The target was a GAF domain-containing protein from Saccharomycetales.

Target sequence: MGYHANLADFSDVDDRKEEALKMLLENYKALTIDQNNWVCNLSNASSLIWHCYRSLSIDINWAGFYFVNDDKKELLLGPFQGKVACQTIPFGKGICGVAAATQETQLVEDVDKAPHHIACDGDTKSEIVVPIVNNGTKRTLAVIDIDCRDFNAFEDLDKEYLEQLGKLIGETCIF

Starting minibinder: MRRDRSPEERAEIAIRRMLVIAGQAVIFALAKRLRRGNPQAREILRDQASAAGVSSDELWRHMEEFVRSR

Structure prediction before any mutation:
């Protein structure tokens, strides 16, 4: 049975987005038992995010991670789903760079109205970027970045669950 | 949409959703650890069963059946 055959299965649930996001977290937890390699875990996480949103018929065009290059205060392209993207992003530049520098989730309803947006993909209309922060040192480790071809794709519910995923990633990955 | 679904139907829907989002590899990984008594795996099963509105035993039986059928 293929992934596409069951997209309608989520239509029967009143809180289908929340249930899909909960399942994203639980599947990540299952795949990280006794696994702390960040390449492995973030490769799986990018796939989980991708299929989570597409199963909800949310037209994301990119889902993945940038990780911190300590020496240069910049983000380097990590595991992802989608078309090729910017390879490096300085702290404070673009939506990802702002998330990394401020350690605040960036929830952008319309990228064309964001004053710091730098498009790595011209199809993107909305975006959410969630910083992944080390609990002990309080340093930024990485960001979760998800782009969508539709406006207003992400809301407080997405932020809530993706921040929980970011916390899990900080706890399960050695960078 | 609320429906009167049996525990069996709810467990099957949960398995199908795991297949859609994560694929069968996550079911195999979780089942392997559950058979070994892994406490983190038990907690994950409990949480997924609660989200599906079924008992952990019901969800586990369907996961075992899925793995055995492969």
């Amino acid at each position: 049975m293929g992934y596409h055959a069951n997209l309608a299965d989520f239509s029967d649930v009143d809180d289908r987005k929340e249930e899909a996001l909960k399942m994203l977290l639980e599947n990540y937890k299952a795949l990280t038992i006794d696994q702390n390699n960040w390449v492995c875990n973030l490769s799986n996480a990018s796939s989980l995010i991708w299929h989570c949103y597409r199963s909800l018929s949310i037209d994301i065009n990119w889902a993945g991670f940038y990780f911190v290059n300590d020496d240069k205060k910049e983000l380097l392209l990590g595991p992802f789903q989608g078309k090729v993207a910017c390879q490096t992003i300085p702290f404070g530049k673009g939506i990802c760079g702002v998330a990394a520098a401020t350690q605040e989730t960036q929830l952008v309803e319309d990228v064309d109205k964001a004053p710091h947006h730098i498009a790595c993909d011209g199809d993107t209309k909305s975006e959410i970027v969630v910083p992944i922060v080390n609990n002990g040192t309080k340093r930024t480790l990485a960001v979760i970045d998800i782009d969508c071809r539709d406006f207003n794709a992400f809301e407080d519910l997405d932020k809530e669950y993706l921040e929980q995923l970011g916390k899990l990633i900080g706890e399960t990955c050695i960078f | 949409m609320r429906r009167d679904r049996s525990p069996e139907e709810r467990a099957e829907i949960a398995i199908r959703r795991m297949l859609v989002i994560a694929g069968q590899a996550v079911i195999f990984a979780l089942a392997k650890r559950l058979r070994r008594g892994n406490p983190q795996a038990r907690e994950i099963l409990r949480d997924q069963a609660s989200a599906a509105g079924v008992s952990s035993d019901e969800l586990w039986r369907h996961m075992e059946e899925f793995v055995r059928s492969r």

All structures and binding effects described here were computed rather than measured, so they may be mistaken.

## R33H in helix 2

Consider R33H, which was predicted to improve binding. The binder's Arg33 had rested against the target's Ile33 and hydrogen-bonded to its backbone. Histidine kept the side-chain contact but lost the hydrogen bond, and the binder's Ile44 also lost touch with that target residue. Those losses did not explain the gain, though a compact ring may have suited the spot better than a long, charged chain. This variant became the current lead.

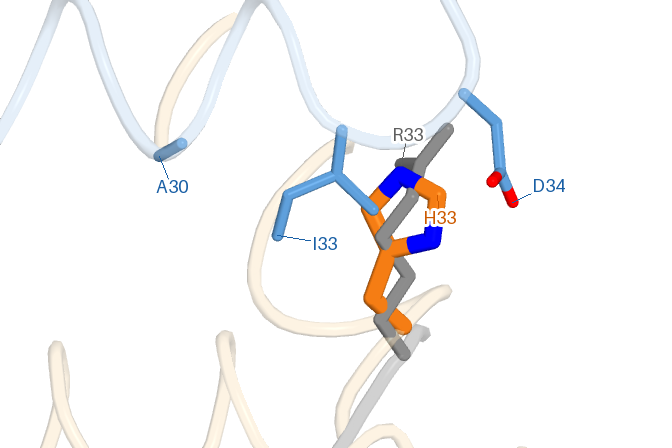
R33H near the target's Ala30, Ile33 and Asp34, with the old side chain in gray, the new one in orange and target residues in blue. Dashes in these pictures mark polar contacts in a single prediction; the description keeps to bonds found in a majority of the models.

## A41Y in helix 3

The A41Y variant bound the target far worse, according to the prediction. The binder's Ala41 had only grazed the target's Ile33, and with tyrosine there the complex could not be modelled reliably. One possible reason was that the small methyl group occupied a gap too tight for an aromatic ring. Ala41 stayed.

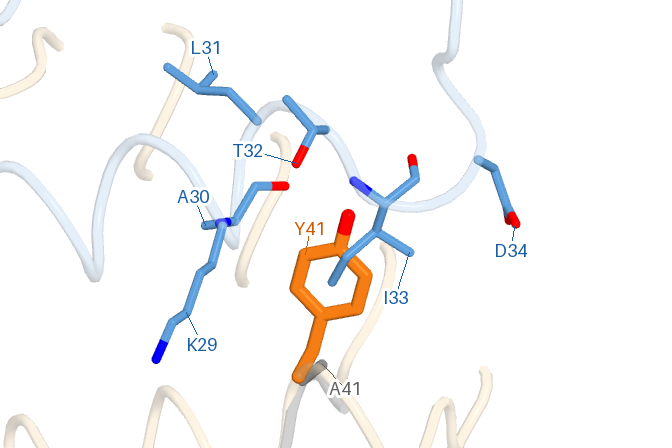
A41Y laid onto the earlier design's pose, beside target residues Lys29 through Asp34.

## R5K in the N-terminal loop

Our calculations indicated that R5K was roughly neutral toward complex formation. In the current lead, the binder's Arg5 formed a salt bridge with the target's Asp9, whereas lysine found no lasting partner despite carrying the same charge. That bridge apparently added little, perhaps because it was exposed to water on a mobile loop. The swap was not carried forward.

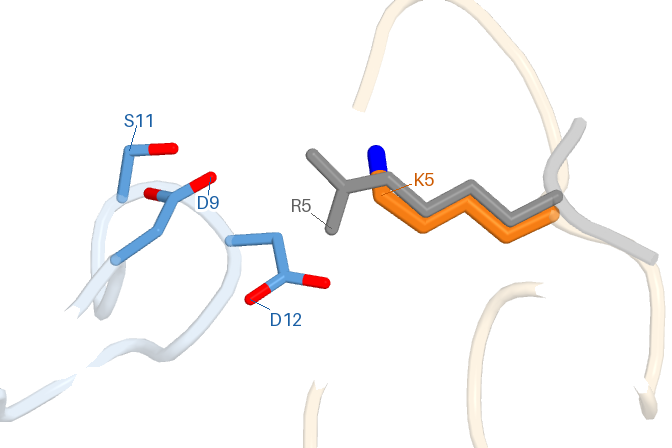
R5K near the target's Asp9, Ser11 and Asp12.

## S55T in the loop before helix 4

With S55T, predicted binding held about steady. Neither serine nor threonine at this binder position made a persistent contact with the target, so the extra methyl group presumably had nothing to gain or disturb. Ser55 was retained.

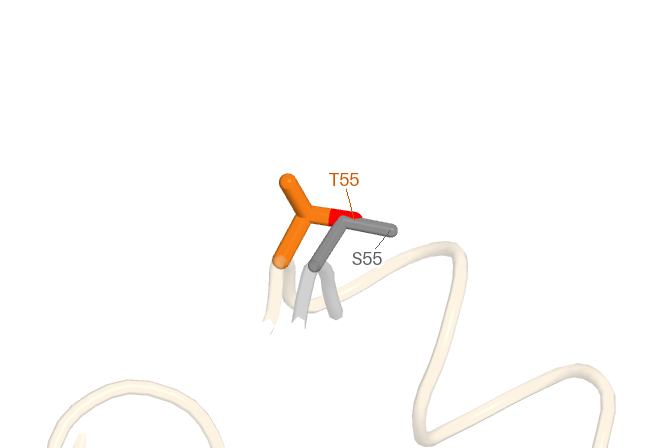
S55T, with no target residue near enough to draw.

## H33L in helix 2

Next consider H33L, which was expected to weaken binding. Leucine sat against the target's Ile33 just as the binder's histidine had, so the contacts offered no explanation. Pairing leucine with isoleucine was chemically reasonable, but histidine's flat shape or polar nitrogens may have mattered more than hydrophobicity here. His33 remained in the current lead.

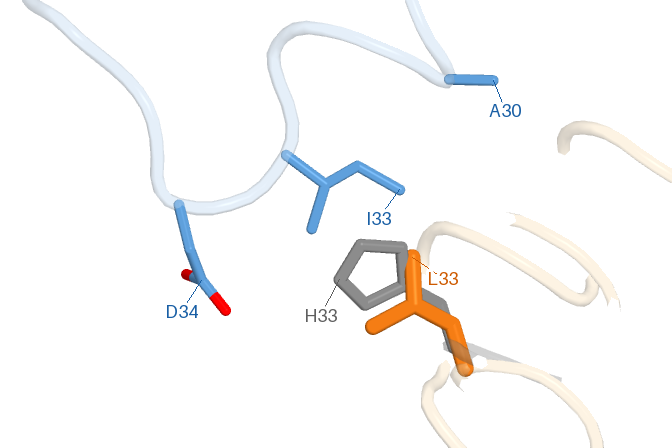
H33L beside the target's Ala30, Ile33 and Asp34.

## N38M in the loop after helix 2

The N38M variant was predicted to bind much more weakly. The binder's Asn38 had made only glancing contact with the target's Ile33, and methionine left the complex without a trustworthy arrangement. Asparagine often stabilizes the turn between two helices, so the swap may have disturbed the binder's own shape, or the longer chain may have crowded the target. It was dropped.

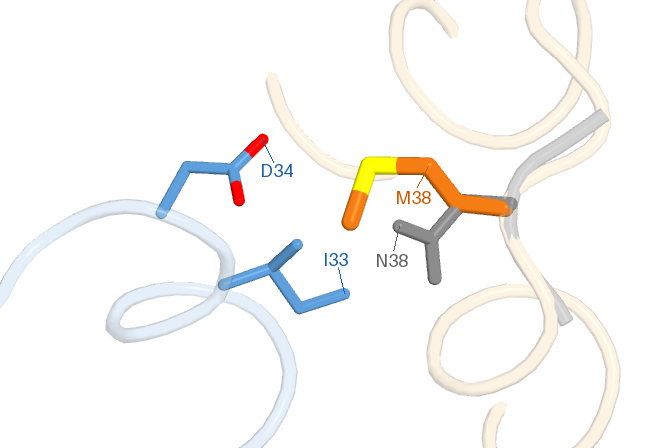
N38M laid onto the earlier design's pose, near the target's Ile33 and Asp34.

## I44M in helix 3

The calculations suggested that I44M made little difference to complex formation. The binder's Ile44 lay against the target's Lys29 and Ala30, and methionine kept these contacts while also reaching the target's Ile33.

Elsewhere, the binder's Ile21 picked up the target's Leu48 and His51, and the binder's Asp47 no longer sat close to the similarly charged target Glu26. However, the binder's Arg17 lost its hydrogen bond to the backbone of target Asp9, and the binder's Leu30 left target Ala30. Gains and losses may have cancelled, and Ile44 was kept.

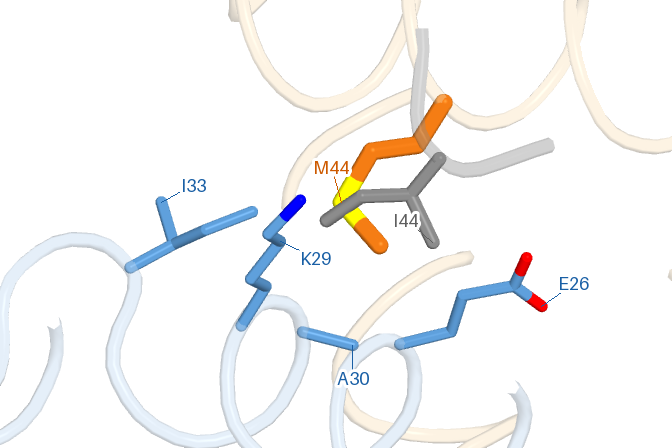
I44M among the target's Glu26, Lys29, Ala30 and Ile33.

## I21L in helix 1

For I21L, the computed result was a large improvement in binding. The binder's Ile21 had touched the target's Ala20, Met23 and Cys52. Leucine kept only Met23 as a steady partner, and the binder's Met18 lost its own contact with that methionine.

The shrinking set of contacts did not account for the gain. Leucine branches farther from the backbone than isoleucine and generally favors helices more, so it may have settled more comfortably against this hydrophobic patch. The current lead now carried R33H and I21L.

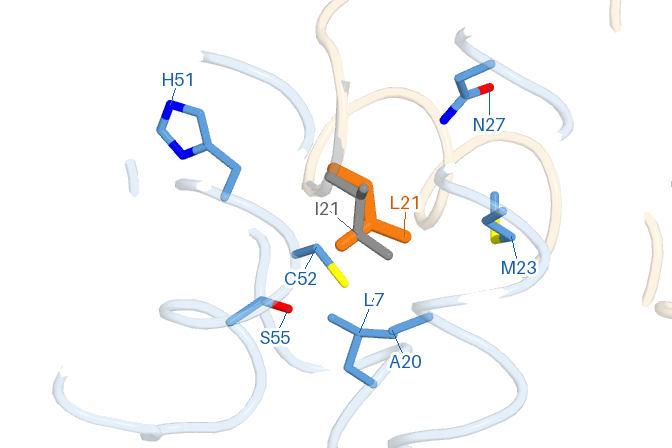
I21L among the target's Leu7, Ala20, Met23, Asn27, His51, Cys52 and Ser55.

## A29D in helix 2

Take A29D, which worsened binding in the model. The binder's Ala29 had brushed the target's Ala30 and Leu31, while aspartate kept only a faint contact with Leu31. A carboxylate beside these nonpolar residues would give up some of its water without gaining a charged partner, which was a plausible cause of the decline. Ala29 stayed.

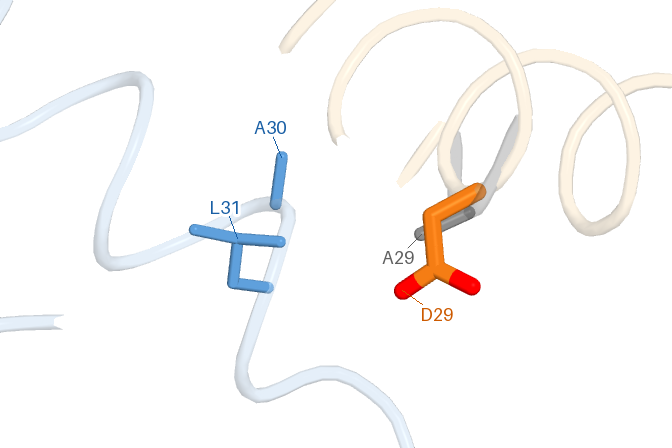
A29D facing the target's Ala30 and Leu31.

## I44K in helix 3

The I44K variant was computed to bind far less well. Isoleucine had covered the target's Lys29 and Ala30, but the new lysine touched only Lys29 and brought two positive charges close together. The binder's Leu30 also lost contact with the target's Ala30. Since methionine had been tolerated at this position, charge repulsion and the loss of nonpolar cover were likelier causes than length or flexibility. The swap was discarded.

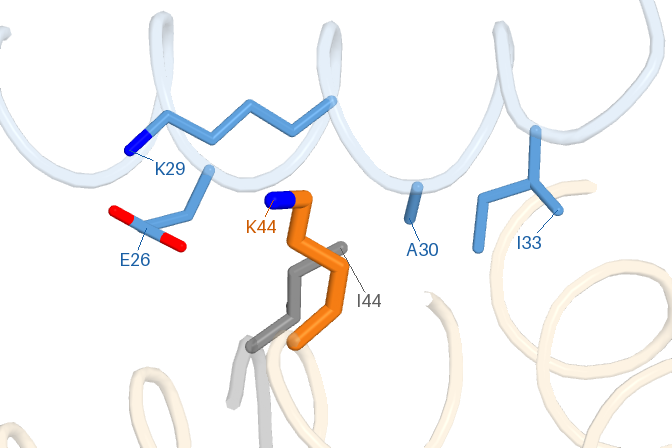
I44K near the target's Glu26, Lys29, Ala30 and Ile33.

## M18F in helix 1

Our calculations showed M18F to be about neutral for binding. The binder's Met18 had only skimmed the target's Met23 and Asn27, whereas phenylalanine made fuller contact with Asn27. The binder's Asn38 and Gln48 gained contacts with target Ile33 and Met23, respectively, but its Ala22 lost target Asn27 and its Leu30 lost target Ala30. The ring seemed to redistribute the packing without improving it, and the current lead was unchanged.

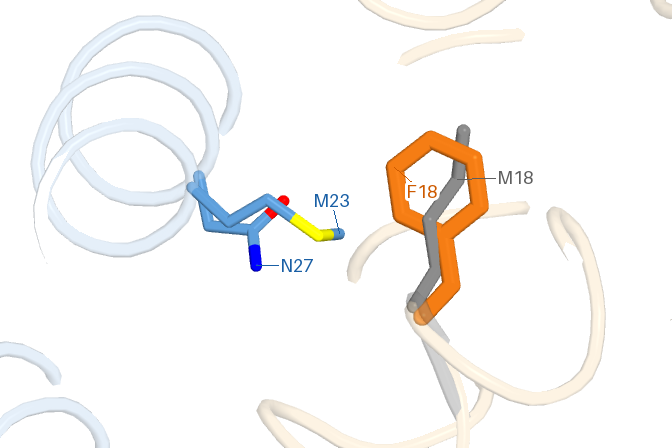
M18F beside the target's Met23 and Asn27.

## W60R in helix 4

In the case of W60R, modelled binding stayed much the same. Trading a large aromatic residue for a charged one was a drastic chemical change, but neither engaged the target consistently from this binder position, which probably explained the indifference. Trp60 was left in place.

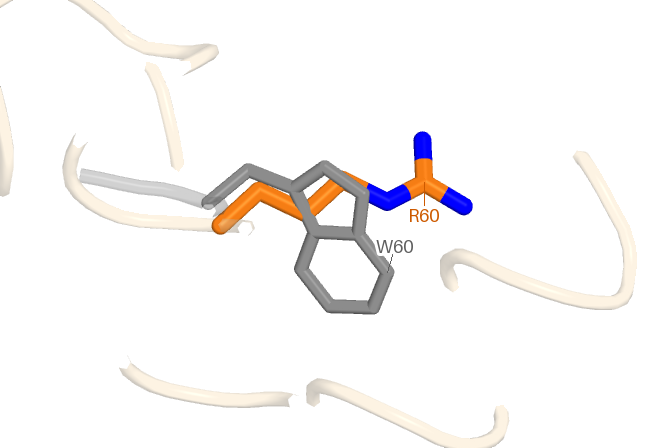
W60R, with no target residue within drawing range.

## H33M in helix 2

Now consider H33M, which was predicted to reduce binding. Like the binder's histidine, methionine lay against the target's Ile33. The binder's Arg17 gained a salt bridge to target Asp12, while its Gln48 lost contact with target Glu26. These shifts gave no clear explanation, but histidine had now outperformed arginine, leucine and methionine, suggesting a preference for its compact, polar ring. His33 was kept.

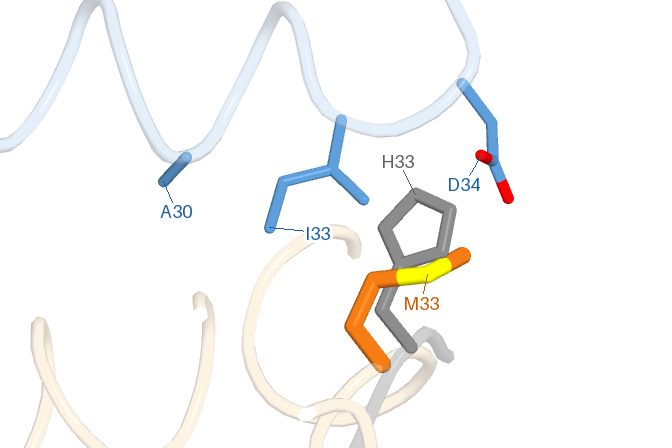
H33M next to the target's Ala30, Ile33 and Asp34.

## D47R in helix 3

The D47R variant bound the target better, going by the prediction. The binder's Asp47 had placed a negative charge near the target's Glu26, whereas arginine lay along that glutamate and formed a salt bridge with it. The binder's Gln48 also traded its contact with Glu26 for a hydrogen bond to the target's Asn27.

The new positive charge came close to the target's Lys29, but turning the repulsion with Glu26 into an attraction apparently outweighed that cost. D47R joined R33H and I21L in the current lead.

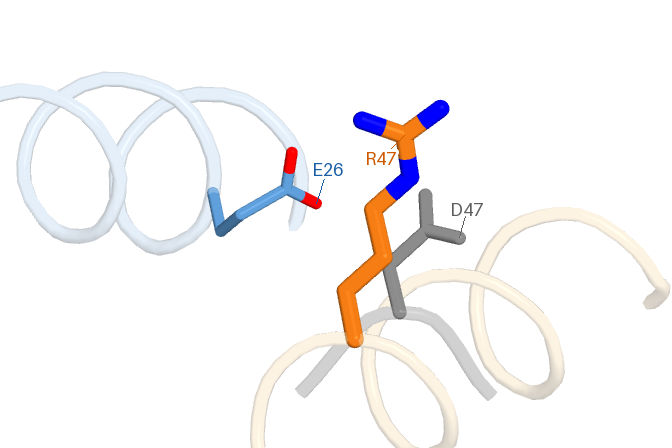
D47R beside the target's Glu26.

## G53L in the loop after helix 3

The calculations indicated that G53L neither favored nor disfavored complex formation appreciably. The binder's Gly53 had no sustained contact with the target, and the added leucine side chain found none either, so it probably lay outside the binding surface. The swap was not adopted.

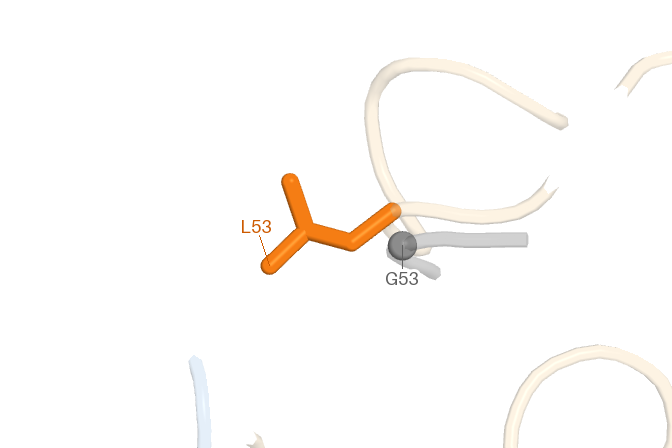
G53L, with no target residue close enough to show.

## What the target favored

The best design combined I21L, R33H and D47R. It had a confidently modelled interface and was predicted to bind far better than the starting minibinder.

Final sequence: MRRDRSPEERAEIAIRRMLVLAGQAVIFALAKHLRRGNPQAREILRRQASAAGVSSDELWRHMEEFVRSR

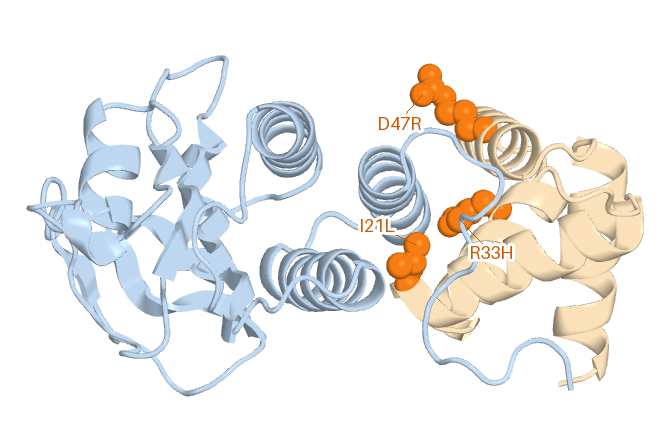
The whole final complex, with the target in pale blue, the binder in pale orange and the side chains that differ from the start as orange spheres.

The predictions favored a nonpolar center. Leucine at binder position 21 gave the largest gain and, in the final model, met the target's Phe10 and Met23. The binder's Val26, Leu30 and Ile44 covered the target helix around Asn27, Lys29, Ala30 and Leu31, with methionine an acceptable alternative at position 44.

Around that center, the predictions favored histidine at binder position 33 against the target's Ile33, and arginine at position 47 opposite the target's Glu26. Binder arginines 3, 5, 10 and 17 engaged the target loop from Asp9 to Asp12, though only Arg5 was varied and its salt bridge seemed dispensable. Single swaps at binder positions 18, 53, 55 and 60 changed little.

The choices the predictions disfavored in the binder were lysine at 44, aspartate at 29 or 47, leucine or methionine in place of His33, and the bulkier tyrosine at 41 or methionine at 38, both close to the target's Ile33.